# Substitutions in a minibinder against a nucleotidyltransferase family protein

The target was a nucleotidyltransferase family protein from a Planctomycetota bacterium.

Target sequence: MPQFATLLTDVPVDERGFRSVLLATARTALGGGIVQGGLSATHSYGDADTDQRVRDIRVFVRPANTAPRAALTELEKHGFKPVTALEFHCDHDRDSQEDAWALLGLYADELRGWVMTHYLDYDEAAARCGGGEGLLRAPIGSHKHPGVLIAASTLKLLTP

Starting binder: LSAEERAFDEATFQAYLKVLRVFREFNKRGRPLLTPEARAAVERALAGSPPEVRALLLRFFSSLAHKYSQPKRADRAFAELDRQ

A model of the two together, with the target as the first chain:
């Protein structure tokens, strides 16, 4: 299960509260998936219309210094020093990625920070947002697929 | 999970349902959720919830209000609320 995106925040994460709100969301939105909490947590959801289908989204809570140095350097130039990284992993399918964006959106407004991803580049993100505000270039992906840093306040323009 | 963790999760779920009931009422009347009025209504609805659970839901108020301003997410959640 590949890494999809990382929320880099300057807020210490209350993992207990984080897990509890996500569990409540899953119980009302997805028909009661199994949610596991911890410093490295797996969030699994079932679709009520397809009882056999489980979307597996894994969220890991890590120190921000585990993020790529290029991303950290660029954020520091922009006056932001994160302390926590929330790493989101999901399968490559469209539904799993949409769910991961939705979970990112839940955290991004309250945890303050920047989302790094290699599933978009800067130009693609800027086109969707109608400009470059809240976007930074960072070579955080492969040389073929350079990534982007997205301010949490801008992320809502990219989520369904 | 310990009995204490399960009780916390259940209290959070019950508080979350109270938040959804407020949002449903606002949506029924065509009133926006990302407003001080909606936040105040949520604060009142959570007055009977454990203090740490109330603080938790209010910390996520903006994210929840944003999510449930979207029609698809609102319709799904409110249908589930009716089943509770």
């Amino acid at each position: 299960m590949p890494q999809f995106a990382t929320l880099l925040t300057d807020v210490p994460v209350d993992e207990r509260g984080f897990r509890s709100v996500l569990l409540a969301t899953a119980r009302t939105a997805l028909g009661g998936g199994i949610v596991q909490g911890g410093l490295s947590a797996t969030h699994s959801y079932g679709d009520a219309d397809t009882d056999q289908r489980v979307r597996d989204i894994r969220v890991f809570v890590r120190p921000a210094n585990t993020a790529p140095r290029a991303a950290l350097t660029e954020l520091e130039k922009h006056g932001f020093k994160p302390v926590t990284a929330l790493e989101f992993h999901c399968d490559h399918d469209r539904d799993s990625q949409e769910d991961a964006w939705a979970l990112l959106g839940l955290y991004a407004d309250e945890l303050r920070g920047w989302v790094m991803t290699h599933y978009l580049d800067y130009d693609e993100a800027a086109a969707r947002c109608g400009g470059g505000e809240g976007l930074l270039r960072a070579p955080i992906g492969s040389h073929k697929h350079p990534g982007v840093l997205i301010a949490a306040s801008t992320l809502k323009l990219l989520t369904p | 999970l310990s009995a204490e963790e399960r009780a916390f999760d259940e209290a959070t779920f019950q508080a979350y349902l109270k938040v959804l009931r407020v949002f449903r009422e606002f949506n029924k009347r065509g009133r926006p959720l990302l407003t001080p009025e909606a936040r105040a209504a949520v604060e009142r609805a959570l007055a009977g919830s454990p203090p740490e659970v109330r603080a938790l839901l209010l910390r996520f108020f903006s994210s929840l209000a944003h999510k449930y301003s979207q029609p698809k997410r609102a319709d799904r959640a409110f249908a589930e609320l009716d089943r509770q």

All structures and binding effects described here were predicted by computation, and none was measured.

## Helix 1

E5Y replaced binder Glu5, which grazed target Arg19. The substitution sharply lowered predicted affinity relative to the starting design. The variant could not be placed reliably on the target, and so slight an original contact did not explain the loss.

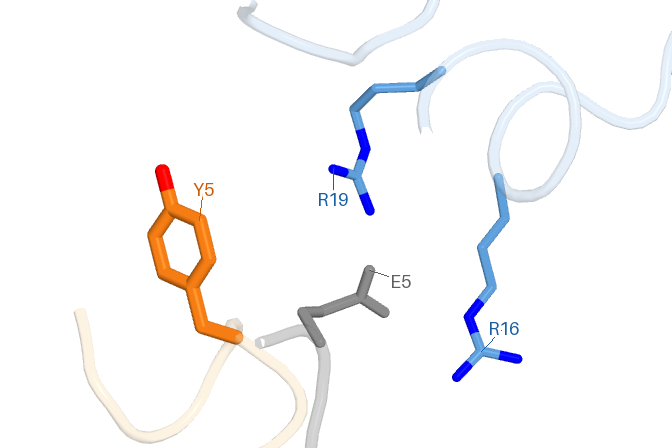
E5Y overlaid on the starting pose, with the old side chain gray, the new one orange and target Arg16 and Arg19 blue. Throughout, dashed lines are the polar contacts of just the one model drawn; a bond that most other predictions lack is treated as absent in the text.

F13D replaced binder Phe13, which lay against target Ala24, Arg27 and Thr28. Set against the starting design, this variant was a weaker binder in the prediction. Asp13 formed a salt bridge with target Arg27, while binder Glu10 lost its own. One ion pair had apparently been swapped for another at the cost of the ring's packing.

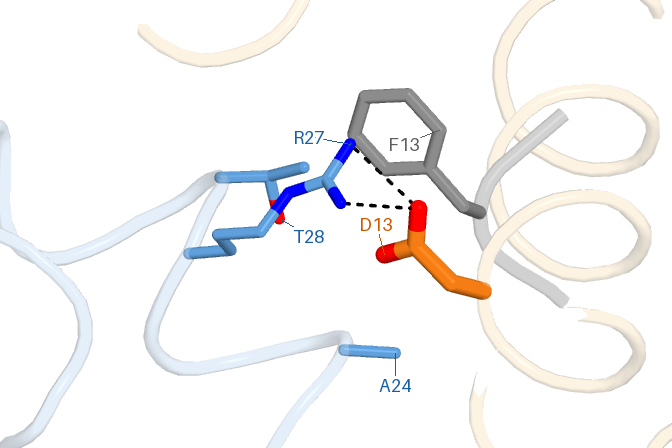
F13D beside target Ala24, Arg27 and Thr28.

E10K reversed the charge of binder Glu10, the salt-bridge partner of target Arg27. The resulting complex was expected to be far looser than the starting one. No dependable pose emerged, but lysine would plausibly have turned attraction to the arginine into repulsion.

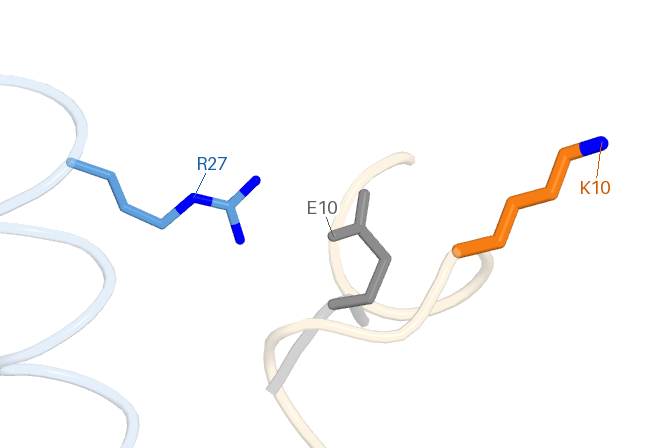
E10K overlaid on the starting pose near target Arg27.

L17Y put a larger side chain at binder Leu17, which only brushed target Thr28. It produced much weaker predicted binding. The variant's placement was uncertain, so no contacts explained the loss.

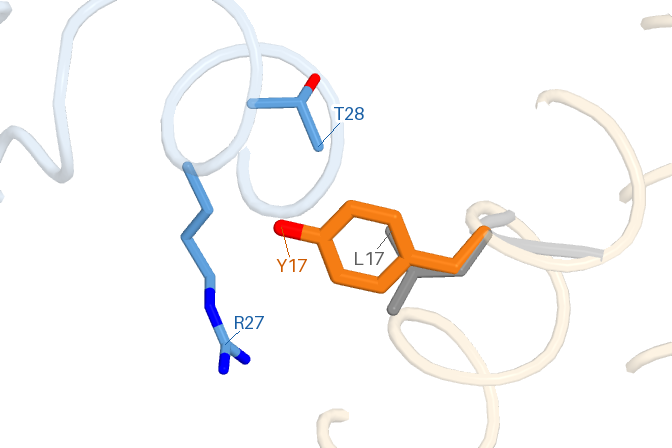
L17Y overlaid on the starting pose near target Arg27 and Thr28.

## Helices 3 and 4 and their connecting loop

R73Y changed binder Arg73 in helix 4, which scarcely reached target Ala102. The substitution greatly raised predicted affinity, and this variant became the current lead. Tyr73 rested on target Ala29 and Ala102. Binder Lys67 also gained packing against target Thr25 and Leu106, and binder Tyr68 a hydrogen bond to target Thr28. The small, nonpolar alanines probably suited a flat ring better than a flexible, charged chain.

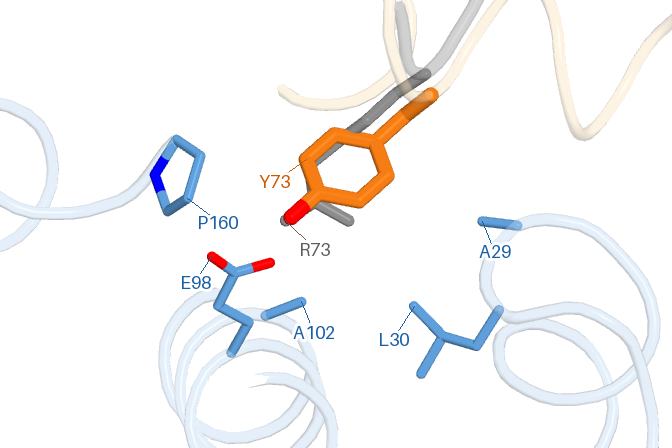
R73Y among target Ala29, Leu30, Glu98 and Ala102.

F60L shrank binder Phe60 in helix 3, which contacted target Phe18, Val21, Leu106 and Glu110. Compared with the current lead, it was modelled as a roughly equivalent binder and was not kept. Leu60 met target Val21, Tyr107 and Glu110, while binder Ser63 and Leu64 covered target Leu106. This repacking may have offset the losses, which included the hydrogen bond from binder Ser63 to target Glu110.

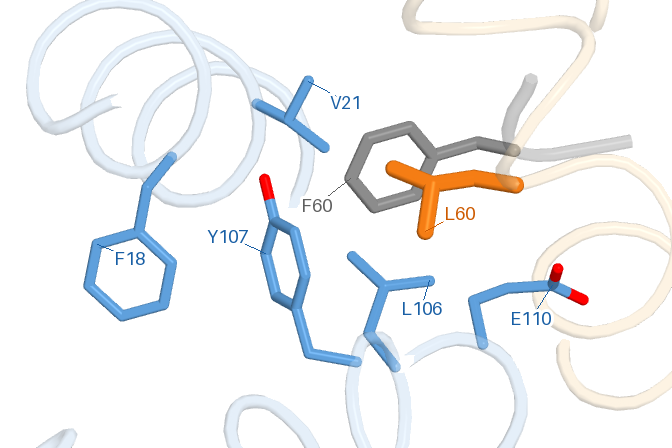
F60L among target Phe18, Val21, Leu106, Tyr107 and Glu110.

Q70I replaced binder Gln70, a loop residue in marginal contact with target Pro160. The complex was predicted to be far looser than with the current lead. There was no trustworthy pose to show why, although a β-branched, nonpolar residue may have fitted the loop poorly.

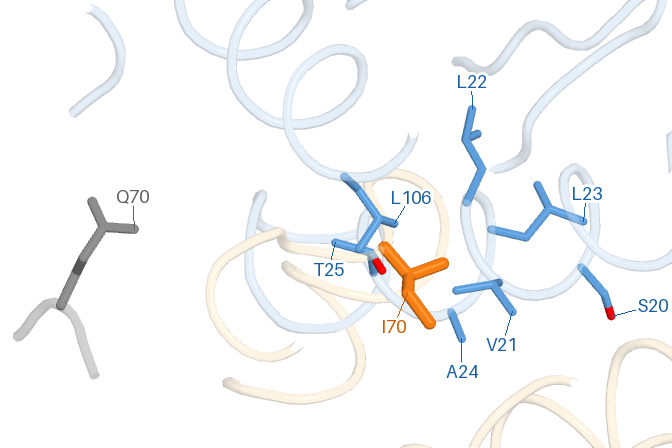
Q70I overlaid on the current lead's pose, with target Ser20 through Thr25 and Leu106.

## Around target Arg16 and Ala102

F8E put an acid at binder Phe8 in helix 1, whose ring leaned on target Arg16 and Ser20. It produced weaker computed binding than the current lead. Glu8 paired with target Arg16, but binder Glu52 lost its bridge to that arginine, and binder Lys67 came away from target Leu106. As at position 13, a relocated salt bridge seemed a poor exchange for aromatic packing.

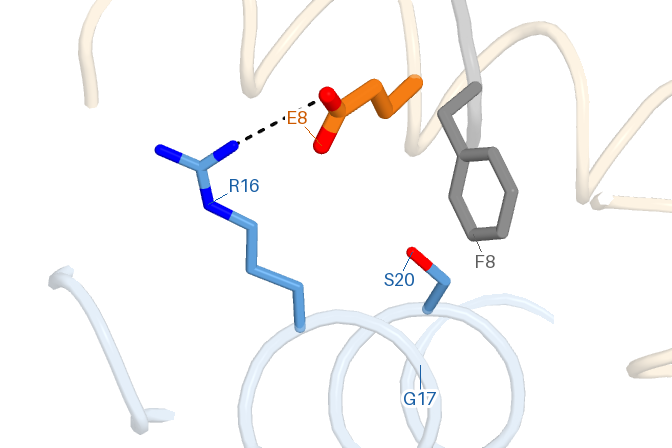
F8E beside target Arg16, Gly17 and Ser20.

K67L replaced binder Lys67 in helix 3, which lay against target Thr25 and Leu106 and hydrogen-bonded to the backbone of target Ala102. The substitution raised predicted affinity and joined R73Y in the current lead. Leu67 itself only skimmed target Thr25, Ala29 and Ala102. However, binder Ser63 gained packing against target Leu106, binder Lys72 a salt bridge to target Asp99, and binder Tyr73 a hydrogen bond to the backbone of target Glu98. The benefit was therefore probably indirect, arising from better-seated neighbours.

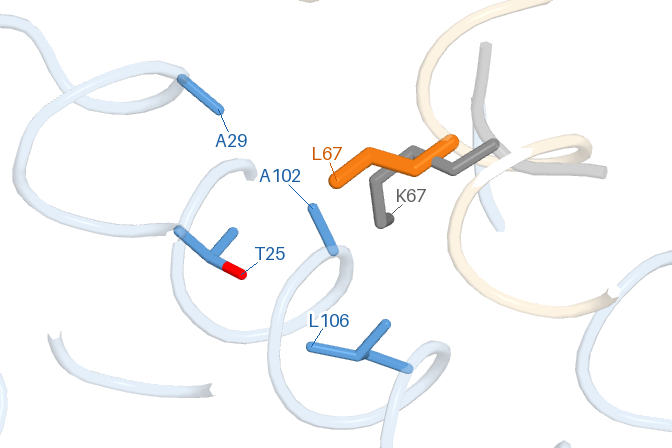
K67L among target Thr25, Ala29, Ala102 and Leu106.

E52D shortened binder Glu52 in helix 3, which formed a salt bridge with target Arg16. Set against the current lead, the variant was predicted to bind about equally well and was not adopted. Asp52 hardly reached the arginine, suggesting that this bridge contributed little.

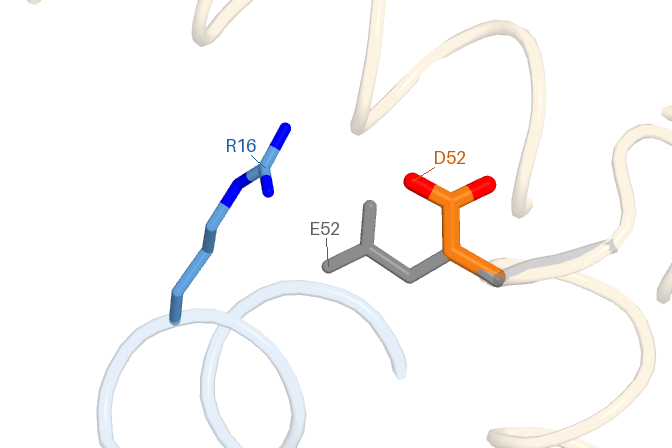
E52D beside target Arg16.

Y73T removed the ring of binder Tyr73, which covered target Ala29 and Ala102 and hydrogen-bonded to target Asp99 and the Glu98 backbone. The modelled complex was looser than with the current lead. Thr73 kept only a faint contact with target Ala29, and binder Lys72 lost its bridges to target Glu98 and Asp99. Threonine was presumably too short to span the patch, although the earlier arginine suggested that length alone was not enough.

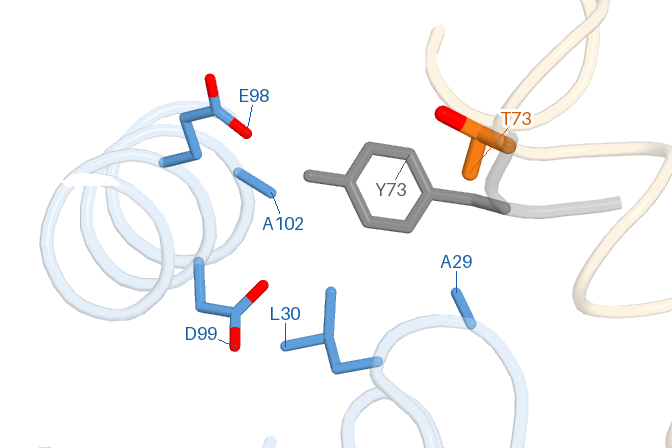
Y73T among target Ala29, Glu98, Asp99 and Ala102.

## Along the target helix from Arg16 to Thr28

E80N neutralized binder Glu80 in helix 4, which sat against target Thr28. It left predicted binding essentially unaltered, and the current lead stood. Asn80 kept that contact and added a hydrogen bond to the backbone of target Arg27. The charge appeared dispensable, and the new bond may merely have replaced one to water.

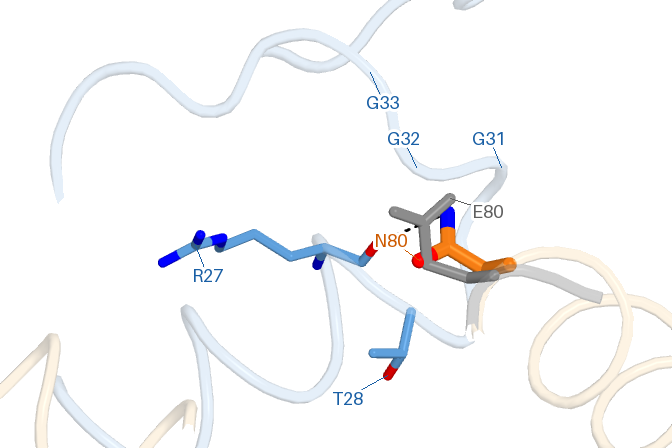
E80N near target Arg27, Thr28 and Gly31 through Gly33.

F13Y added a hydroxyl to binder Phe13, the ring lying across target Ala24, Arg27 and Thr28. The substitution kept predicted affinity about the same and was not carried forward. Tyr13 still covered target Ala24 and Arg27. Taken with F13D, this pointed to the ring as the useful feature.

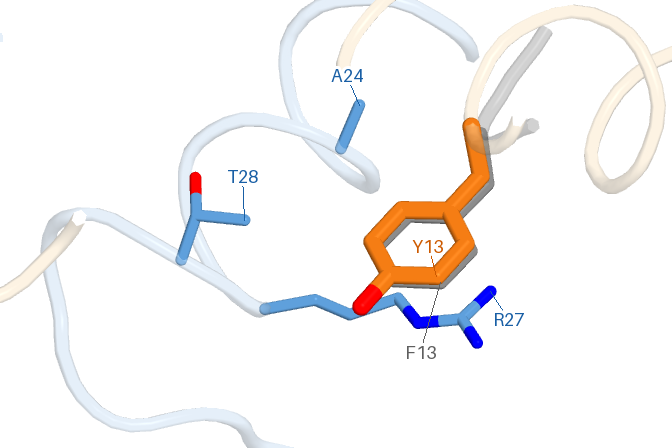
F13Y beside target Ala24, Arg27 and Thr28.

F8W enlarged binder Phe8, which contacted target Arg16 and Ser20. The variant was computed to be about as strong a binder as the current lead, which was retained. Trp8 lay against target Arg16 and hydrogen-bonded to Ser20, while binder Glu52 lost its bridge to that arginine and binder Asp9 its bond to that serine. Unlike glutamate, tryptophan preserved aromatic packing, which probably explained the tolerance.

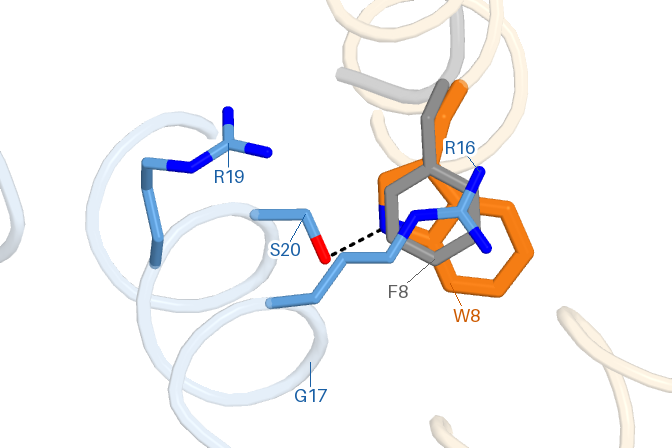
F8W beside target Arg16, Gly17, Arg19 and Ser20.

E5F placed a ring at binder Glu5, still only just in contact with target Arg19. The complex was predicted to be about as tight as with the current lead, and the substitution was left out. Phe5 settled against target Arg16 without evident benefit. Tyrosine had fared far worse here, but in the starting design, so the difference could not be assigned to its hydroxyl.

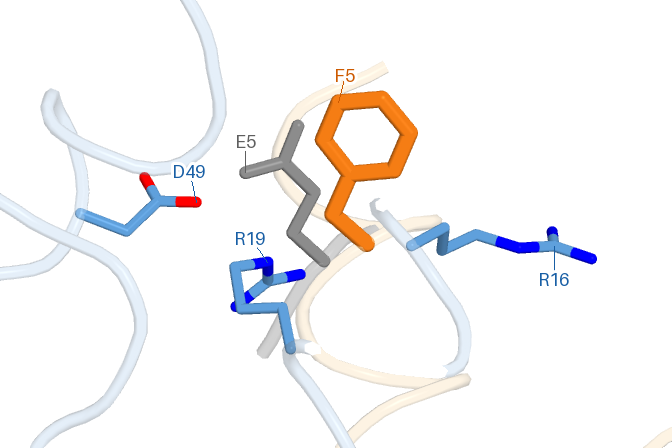
E5F near target Arg16, Arg19 and Asp49.

F60Y added a hydroxyl to binder Phe60, which nestled among target Phe18, Val21, Leu106 and Glu110. It produced little change in modelled binding and was not kept. Tyr60 exchanged target Phe18 for Tyr107 among its contacts, and binder Asp9 lost its hydrogen bond to target Ser20. As with leucine, the patch seemed to accept another bulky, largely hydrophobic side chain.

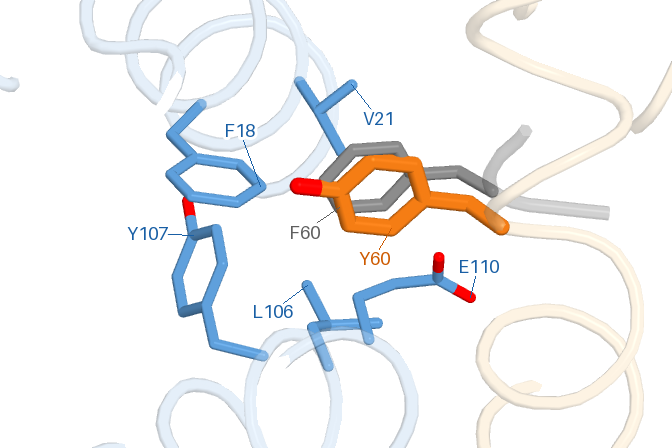
F60Y among target Phe18, Val21, Leu106, Tyr107 and Glu110.

## The whole interface

The best design carried R73Y and K67L. Its interface was modelled with confidence, and it was predicted to bind far better than the starting design.

Final binder: LSAEERAFDEATFQAYLKVLRVFREFNKRGRPLLTPEARAAVERALAGSPPEVRALLLRFFSSLAHLYSQPKYADRAFAELDRQ

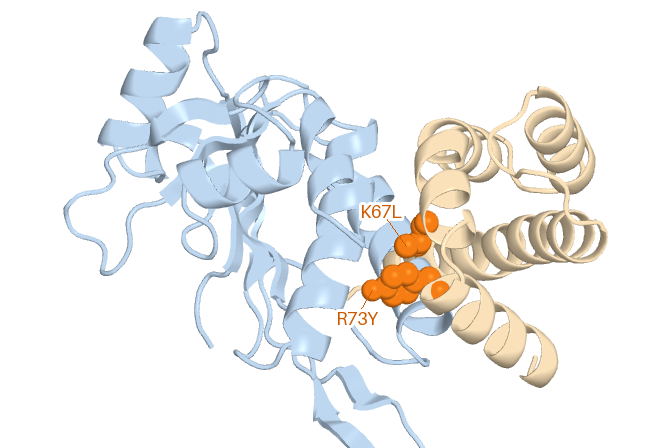
The final complex, with the target pale blue, the binder pale orange and the side chains of binder Leu67 and Tyr73 as orange spheres.

The predictions favored a binder that covered the target helix from Arg16 to Ala29 and reached across to target Glu98, Asp99, Ala102 and Leu106. The clearest preference was for tyrosine at binder position 73, where it could cover two alanines and hydrogen-bond at the patch's edge. Leucine was favored over lysine at position 67, apparently through its neighbours' contacts. On binder helix 1, the predictions favored aromatic rings at positions 8 and 13, against target Arg16 and Arg27 respectively, and an acid at position 10. Binder position 60 accepted phenylalanine, leucine or tyrosine, and positions 52 and 80 tolerated the shorter polar residues tried.

The predictions argued against trading the helix 1 rings for acids, even where a salt bridge formed, and against lysine at position 10 or threonine at 73. Tyrosine at 5 or 17 and isoleucine at 70 were also strongly disfavored in the designs tested, so a residue that made little contact with the target was not necessarily free to change.